Client: My target is a DUF2059 domain-containing protein from Vibrio: MKRLKIASMAVALSVASMAHAELMTQDQLNSLFQDASTSPAALVEKFSQYPAADNLVPFLKETAKQRNEILPQVITHAFIKYPEHIDLIVQTARELGLSNQDITIAAIEAGIDPTIIAEATAAGIEAVAETPVPNAPTKKDPISAN

My starting design is a 64-residue minibinder: SPSSFFDEDESDELFLRHLRREERALVRRLKAQGKDKLVKRVKKLYKKAIKRYKKKRALRKALQ

The two are predicted to dock like this:
Amino acid sequence: MKRLKIASMAVALSVASMAHAELMTQDQLNSLFQDASTSPAALVEKFSQYPAADNLVPFLKETAKQRNEILPQVITHAFIKYPEHIDLIVQTARELGLSNQDITIAAIEAGIDPTIIAEATAAGIEAVAETPVPNAPTKKDPISAN
Amino acid sequence: SPSSFFDEDESDELFLRHLRREERALVRRLKAQGKDKLVKRVKKLYKKAIKRYKKKRALRKALQ
Repeated sequence: MKRLKIASMAVALSVASMAHAELMTQDQLNSLFQDASTSPAALVEKFSQYPAADNLVPFLKETAKQRNEILPQVITHAFIKYPEHIDLIVQTARELGLSNQDITIAAIEAGIDPTIIAEATAAGIEAVAETPVPNAPTKKDPISAN
Repeated sequence: SPSSFFDEDESDELFLRHLRREERALVRRLKAQGKDKLVKRVKKLYKKAIKRYKKKRALRKALQ
């Protein structure tokens, strides 16, 4: 038969281990917010002990639910800590009600390249913010329009 | 019209134009809020980002 039995067993074991180890429980999420005086930076640092790929979205949603007033600053620190998750953070922040300008300001405060943020927000910008700029340029390339 | 204006080169120019317009809108908003330090940071970051994007575009075209 075409495949190694040993490789199949090892794959199954790895999948089972990862599935049980990765998600925060609601009690773990709540414990991050027990101290209402925790700064946004410290909150993200405490969160960083957990795997971000599976937990970053629940963490940001819980921040919005329990401490909505610090959400922009938590977003900034999430950008600092997890630059590999920029698209996920942008998408989540938009779902939580931040405007694309608010998200861009938070990312700039985190030191993120504006081209990266412009690409990440472009899907939403086309629907909402692009009205004053026509697709066709007003000044043309060849001579006068430049 | 003959055809699409938005080949790869033209899309790049439109994106750069969008970045400059975003910069101006952000600067206007932040100046109105009195956040002058952030205005300086926005201008610096957009200048560097536009320069970096143009370098990547030039490299991409050279490798085509």

Where do they meet?

Consultant: On a mostly helical stretch of the target, from N100 to A122, with a loop at G111 to D113. It offers nonpolar I105, I108 and P114 alongside acidic D102, E109, D113 and E119. The binder's first helix contributes F15, L19, L26 and R29, and its second L38, V42, L45, Y46, A49 and R52. All structures and binding outcomes here are computed predictions, not measurements. Each variant is compared with the template, the best design so far.

Client: Binder R52 forms a salt bridge with target D113. What would you expect from R52K?

Consultant: Expect roughly unchanged binding. The pose shifts, but lysine keeps the salt bridge, so either positive side chain seems to serve. The starting design remains the template.

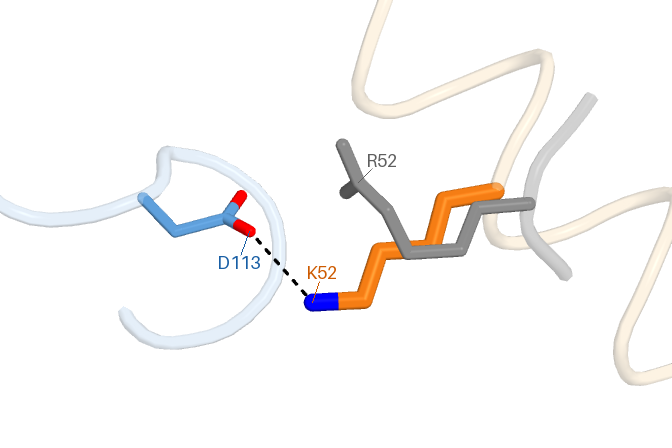
R52K beside target D113, with the old side chain gray, the new one orange and target residues blue. Only one of the repeated predictions is pictured each time, with dashes for its possible hydrogen bonds; the discussion ignores those that don't recur across predictions.

Client: Does F5M+L26R+L45K raise, lower or preserve binding? Binder F5, in a loop, has no lasting contact. L26 rests against target Q101, T104 and I105, and L45 against I108 and P114.

Consultant: It lowers predicted binding, and no reliable pose emerges. Putting charges against largely nonpolar surface is a plausible cause, though the edits can't be separated.

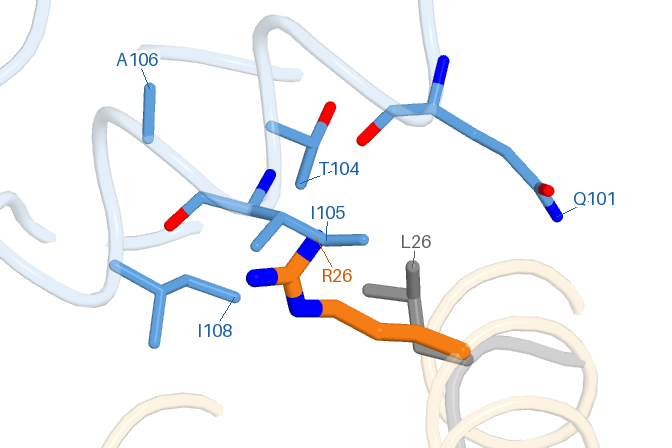
L26R near target Q101, T104, I105, A106 and I108.

Client: Binder F15 lies against target T115, A118 and E119. How does F15N compare with the template?

Consultant: It is predicted to bind worse, with no dependable placement. Small, polar asparagine probably makes a poor cover for the surface around target A118.

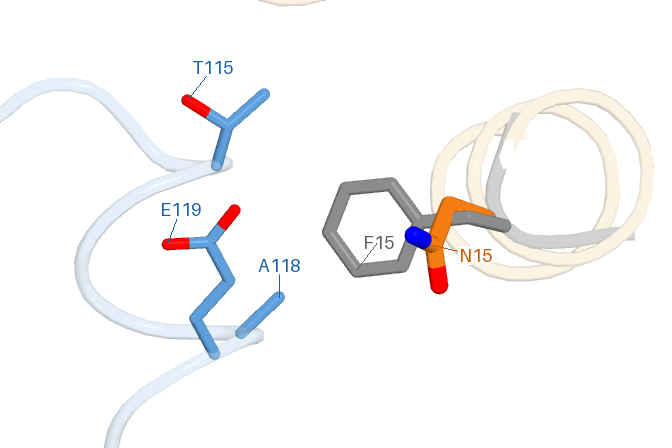
F15N near target T115, A118 and E119.

Client: Would F15L+L19G+L45S be a gain or a loss? Besides F15 and L45, it alters binder L19, which touches target T115.

Consultant: Neither, by prediction. In a shifted pose, L15 only grazes target E119, G19 has no lasting contact, and S45 still meets I108 and P114. The contacts don't explain why so much trimming is tolerated. The template stays.

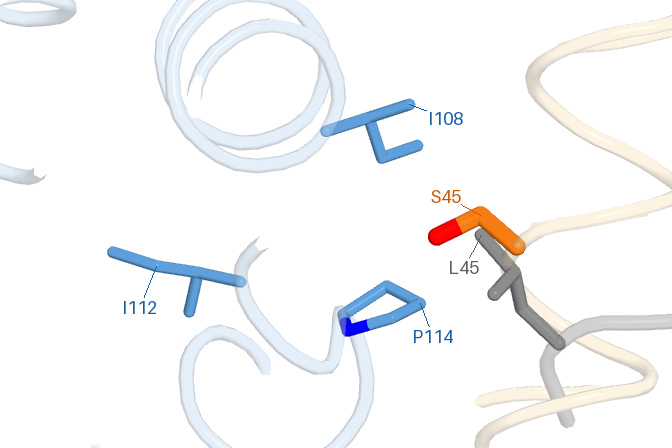
L45S near target I108, I112 and P114.

Client: What is the net effect of E10R+R52Q? Binder E10 has no stable partner, while R52 pairs with target D113.

Consultant: No net effect is predicted, so the template stands. The pose moves, R10 finds no lasting partner either, and Q52 just brushes D113. That salt bridge appears dispensable, at least in this combination.

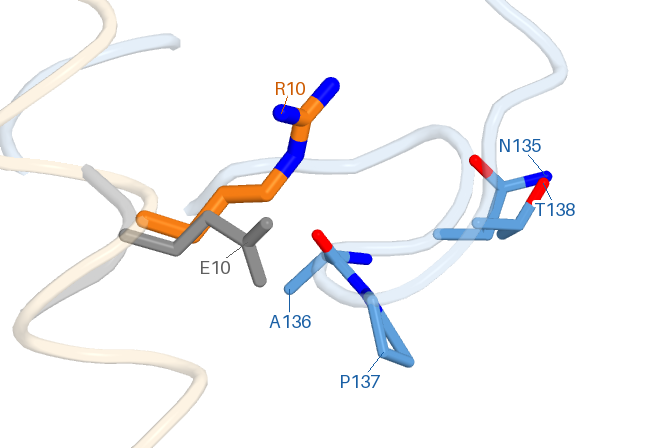
E10R with target N135, A136, P137 and T138.

Client: Binder A49 sits against target P114. What would you expect from A49V?

Consultant: Expect weaker binding, likely. The variant has no convincing pose. Branched valine may crowd the proline, and it suits a helix less well than alanine.

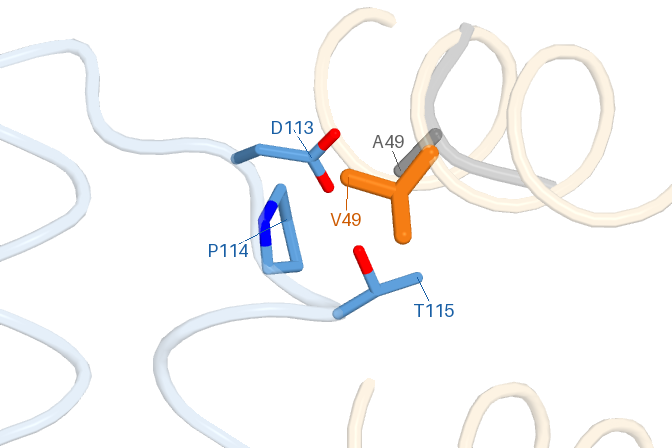
A49V near target D113, P114 and T115.

Client: Does E10D+L38F+R41N raise, lower or preserve binding? Binder E10 lacks a steady partner, L38 leans on target E109, and R41 skims I108, E109 and G111.

Consultant: It lowers it in the prediction, leaving the placement uncertain. A bulky ring at 38 or the loss of positive charge near target E109 could be responsible, but neither is isolated.

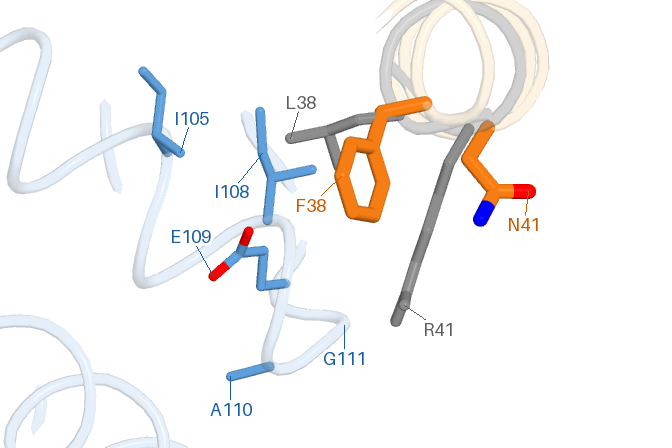
L38F and R41N near target I105, I108, E109, A110 and G111.

Client: Back at binder A49, against target P114, how does A49G compare?

Consultant: It is predicted to bind far better and becomes the template. G49 lightly touches target D113 and T115, the pose shifts, and binder F15 loses its contact with T115. New contacts hardly explain the gain. Given the valine result, I infer that less bulk here lets the helix settle more comfortably around P114.

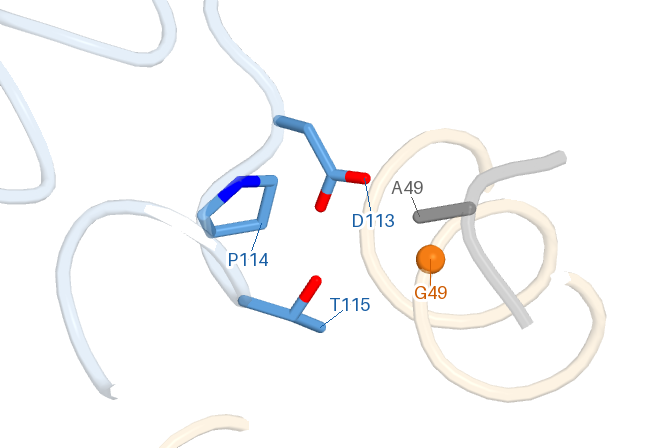
A49G near target D113, P114 and T115.

Client: Would R29M+R41Q+G49M be a gain or a loss? Binder R29 hydrogen-bonds to target Q101 and forms a salt bridge with D102. R41 now rests on I108, and G49 skims D113 and T115.

Consultant: A large predicted loss, with no trustworthy pose. Methionine can't reproduce arginine's polar bonds, and bulk returns to position 49. Either could matter, as could the charge lost at 41.

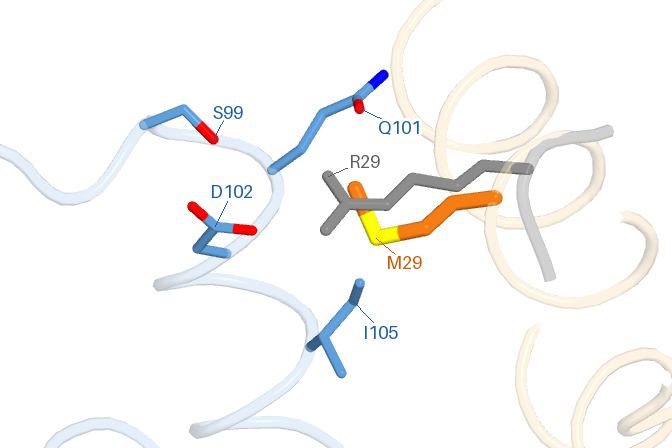
R29M near target S99, Q101, D102 and I105.

Client: What is the net effect of R29H+I50L? Binder R29 holds target Q101 and D102, and I50 grazes T115.

Consultant: A large net loss in predicted binding. H29 still touches Q101, but the hydrogen bond and salt bridge are gone, while L50 grazes T115 as before. That points toward position 29, without proving it, since histidine is shorter and mostly uncharged.

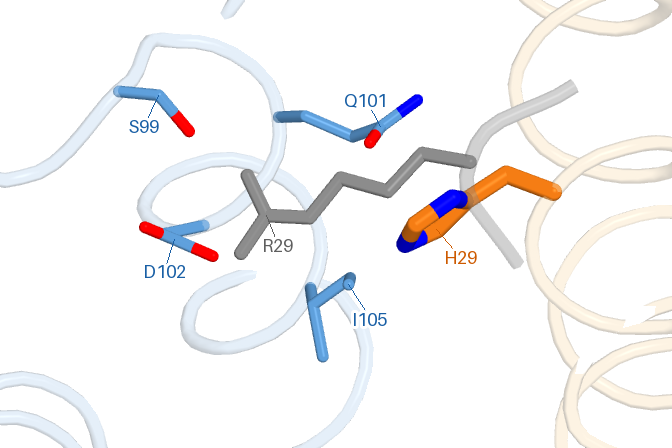
R29H near target S99, Q101, D102 and I105.

Client: Binder F15 now lies against target A118 and E119. What would you expect from F15Y?

Consultant: Expect much weaker binding. Y15 makes only glancing contact with T115, A118 and E119. The added hydroxyl probably keeps the ring from seating. With asparagine also losing and leucine tolerated in combination, this spot seems to prefer a nonpolar side chain.

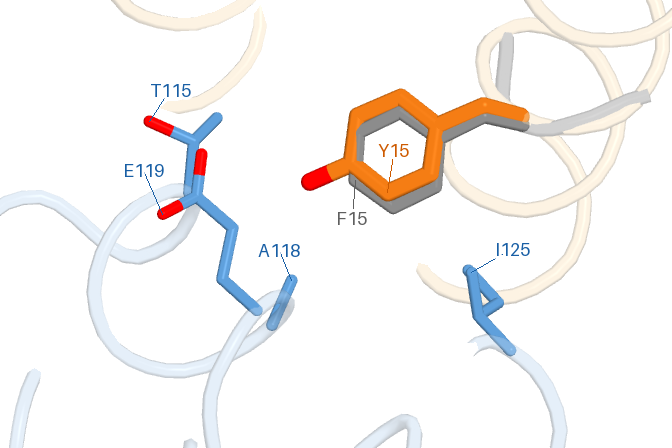
F15Y near target T115, A118, E119 and I125.

Client: Does R29Y+L38A raise, lower or preserve binding? Binder R29 bonds with target Q101 and D102, and L38 contacts E109.

Consultant: It lowers predicted binding sharply, and no pose is well supported. Tyrosine can't form the salt bridge and alanine has little reach, so both edits may contribute.

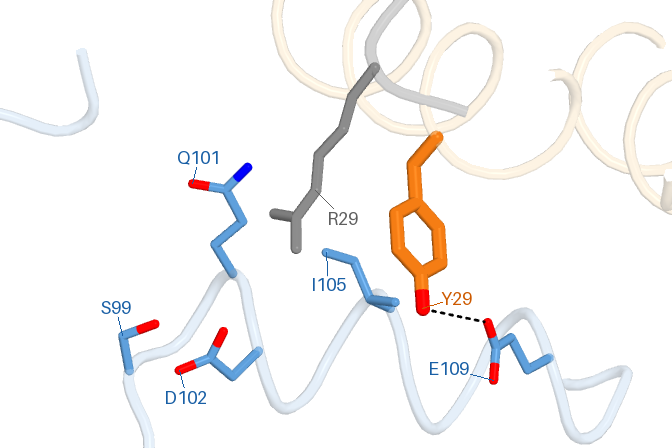
R29Y near target S99, Q101, D102, I105 and E109.

Client: How does F15Y+L45F compare? Binder F15 covers target A118 and E119, and L45 covers I108 and P114.

Consultant: It is predicted to bind far worse, without a reliable placement. F15Y is already costly alone, so all we learn about L45F is that it offers no rescue.

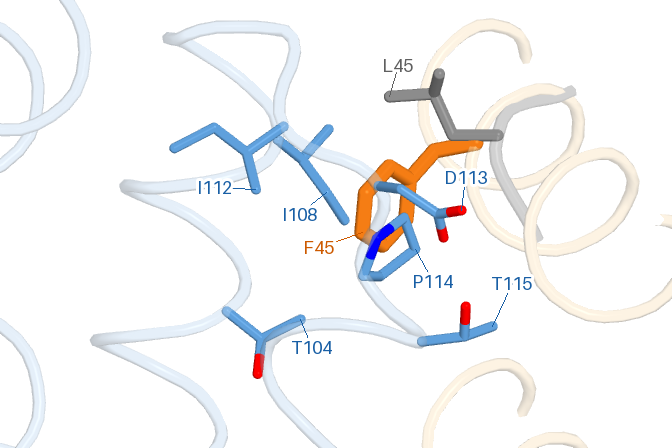
L45F near target T104, I108, I112, D113, P114 and T115.

Client: Would R41K+Y46F be a gain or a loss? Binder R41 rests on target I108, and Y46 on P114.

Consultant: A predicted gain, and the new template. In a shifted pose, K41 keeps the I108 contact and hydrogen-bonds to the backbone of I108 and E109. F46 reaches T104 and I108 as well as P114, and binder L45 picks up G111. Lysine may suit the exposed carbonyls where the target helix ends, and phenylalanine the nonpolar patch, but the credit can't be divided.

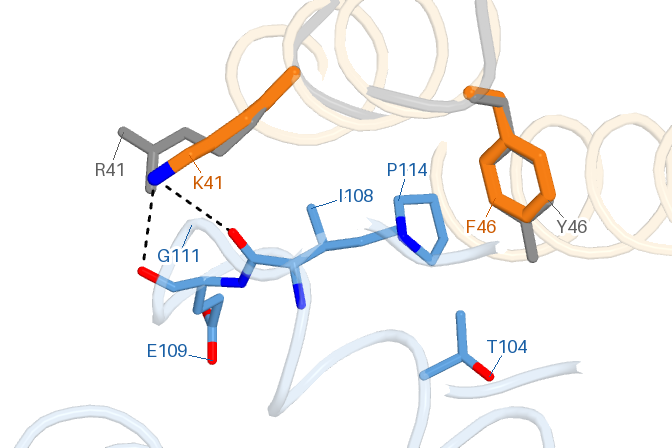
Y46F and R41K near target T104, I108, E109, G111 and P114.

Client: What is the net effect of L26I+V42A+K56R? Binder L26 meets target Q101, T104 and I105, V42 meets I108, and K56 just reaches E119.

Consultant: A net gain in predicted binding, so this becomes the template. I26 contacts T104, I105 and I108, A42 keeps I108, and R56 forms a salt bridge with E119. As the pose adjusts, binder L30 gains I105 and L38 gains I108, while F46 loses T104. A closer fit around the target's isoleucines and the new charge pair may both help.

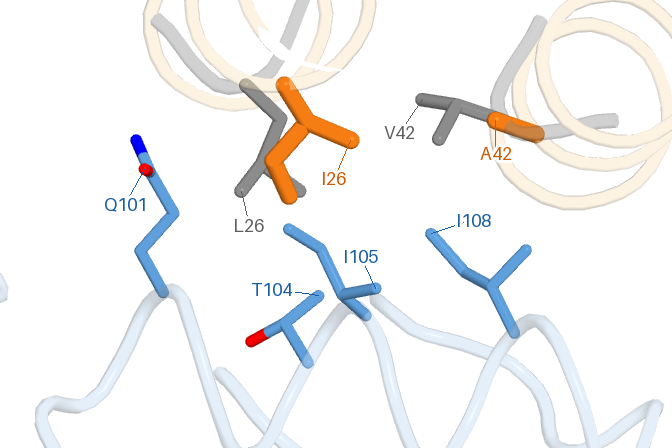
L26I and V42A near target Q101, T104, I105 and I108.

Client: What would you expect from K41Y+R56K? Binder K41 touches target I108 and bonds to the E109 backbone, and R56 pairs with E119.

Consultant: Expect weaker binding, likely. Y41 lies against I108 and G111 without the backbone bond, and K56 only brushes E119. The pose shifts, and binder K35 gains a salt bridge with E109, while binder E22 loses a hydrogen bond to T104. The new pairing apparently can't offset the lost bonds.

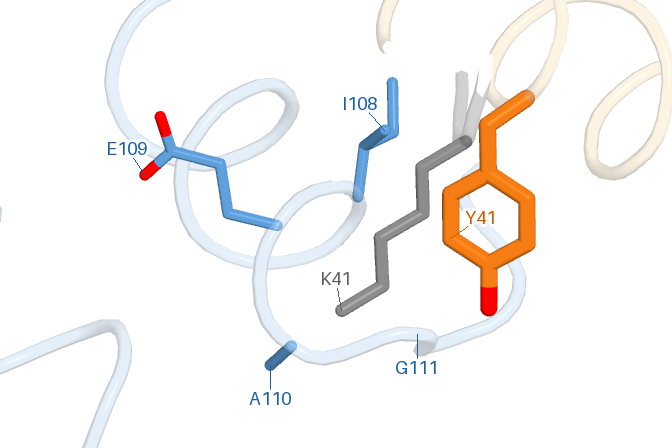
K41Y near target I108, E109, A110 and G111.

Client: Which design comes out best overall?

Consultant: The one carrying L26I+R41K+V42A+Y46F+A49G+K56R, predicted to bind far better than the start, with a confidently modelled interface: SPSSFFDEDESDELFLRHLRREERAIVRRLKAQGKDKLVKKAKKLFKKGIKRYKKRRALRKALQ

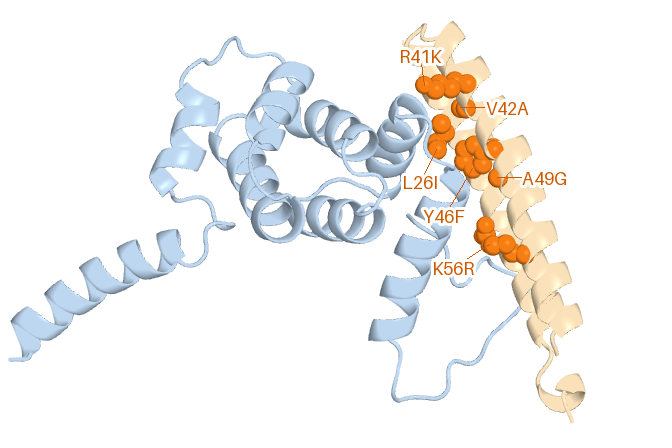
The final complex, with the target pale blue, the binder pale orange and side chains that differ from the start as orange spheres.

Client: What does this target want from a binder?

Consultant: The predictions favor a close nonpolar fit over target I105, I108 and P114, supplied by binder I26, L30, L38, A42, L45 and F46. They favor glycine at 49, the clearest single gain, and a nonpolar side chain at 15, where phenylalanine covers target A118, E119 and A122.

Around that core, they favor arginine at 29 for target Q101 and D102, lysine at 41 for the E109 backbone, and arginine at 56 for E119, although those positions only ever change alongside others. Binder E22 adds a hydrogen bond to T104, while L19 and R52 look more negotiable.

They argue against bulk at 49 and against asparagine or tyrosine at 15. More tentatively, they discourage replacing R29 or putting charges at 26 and 45.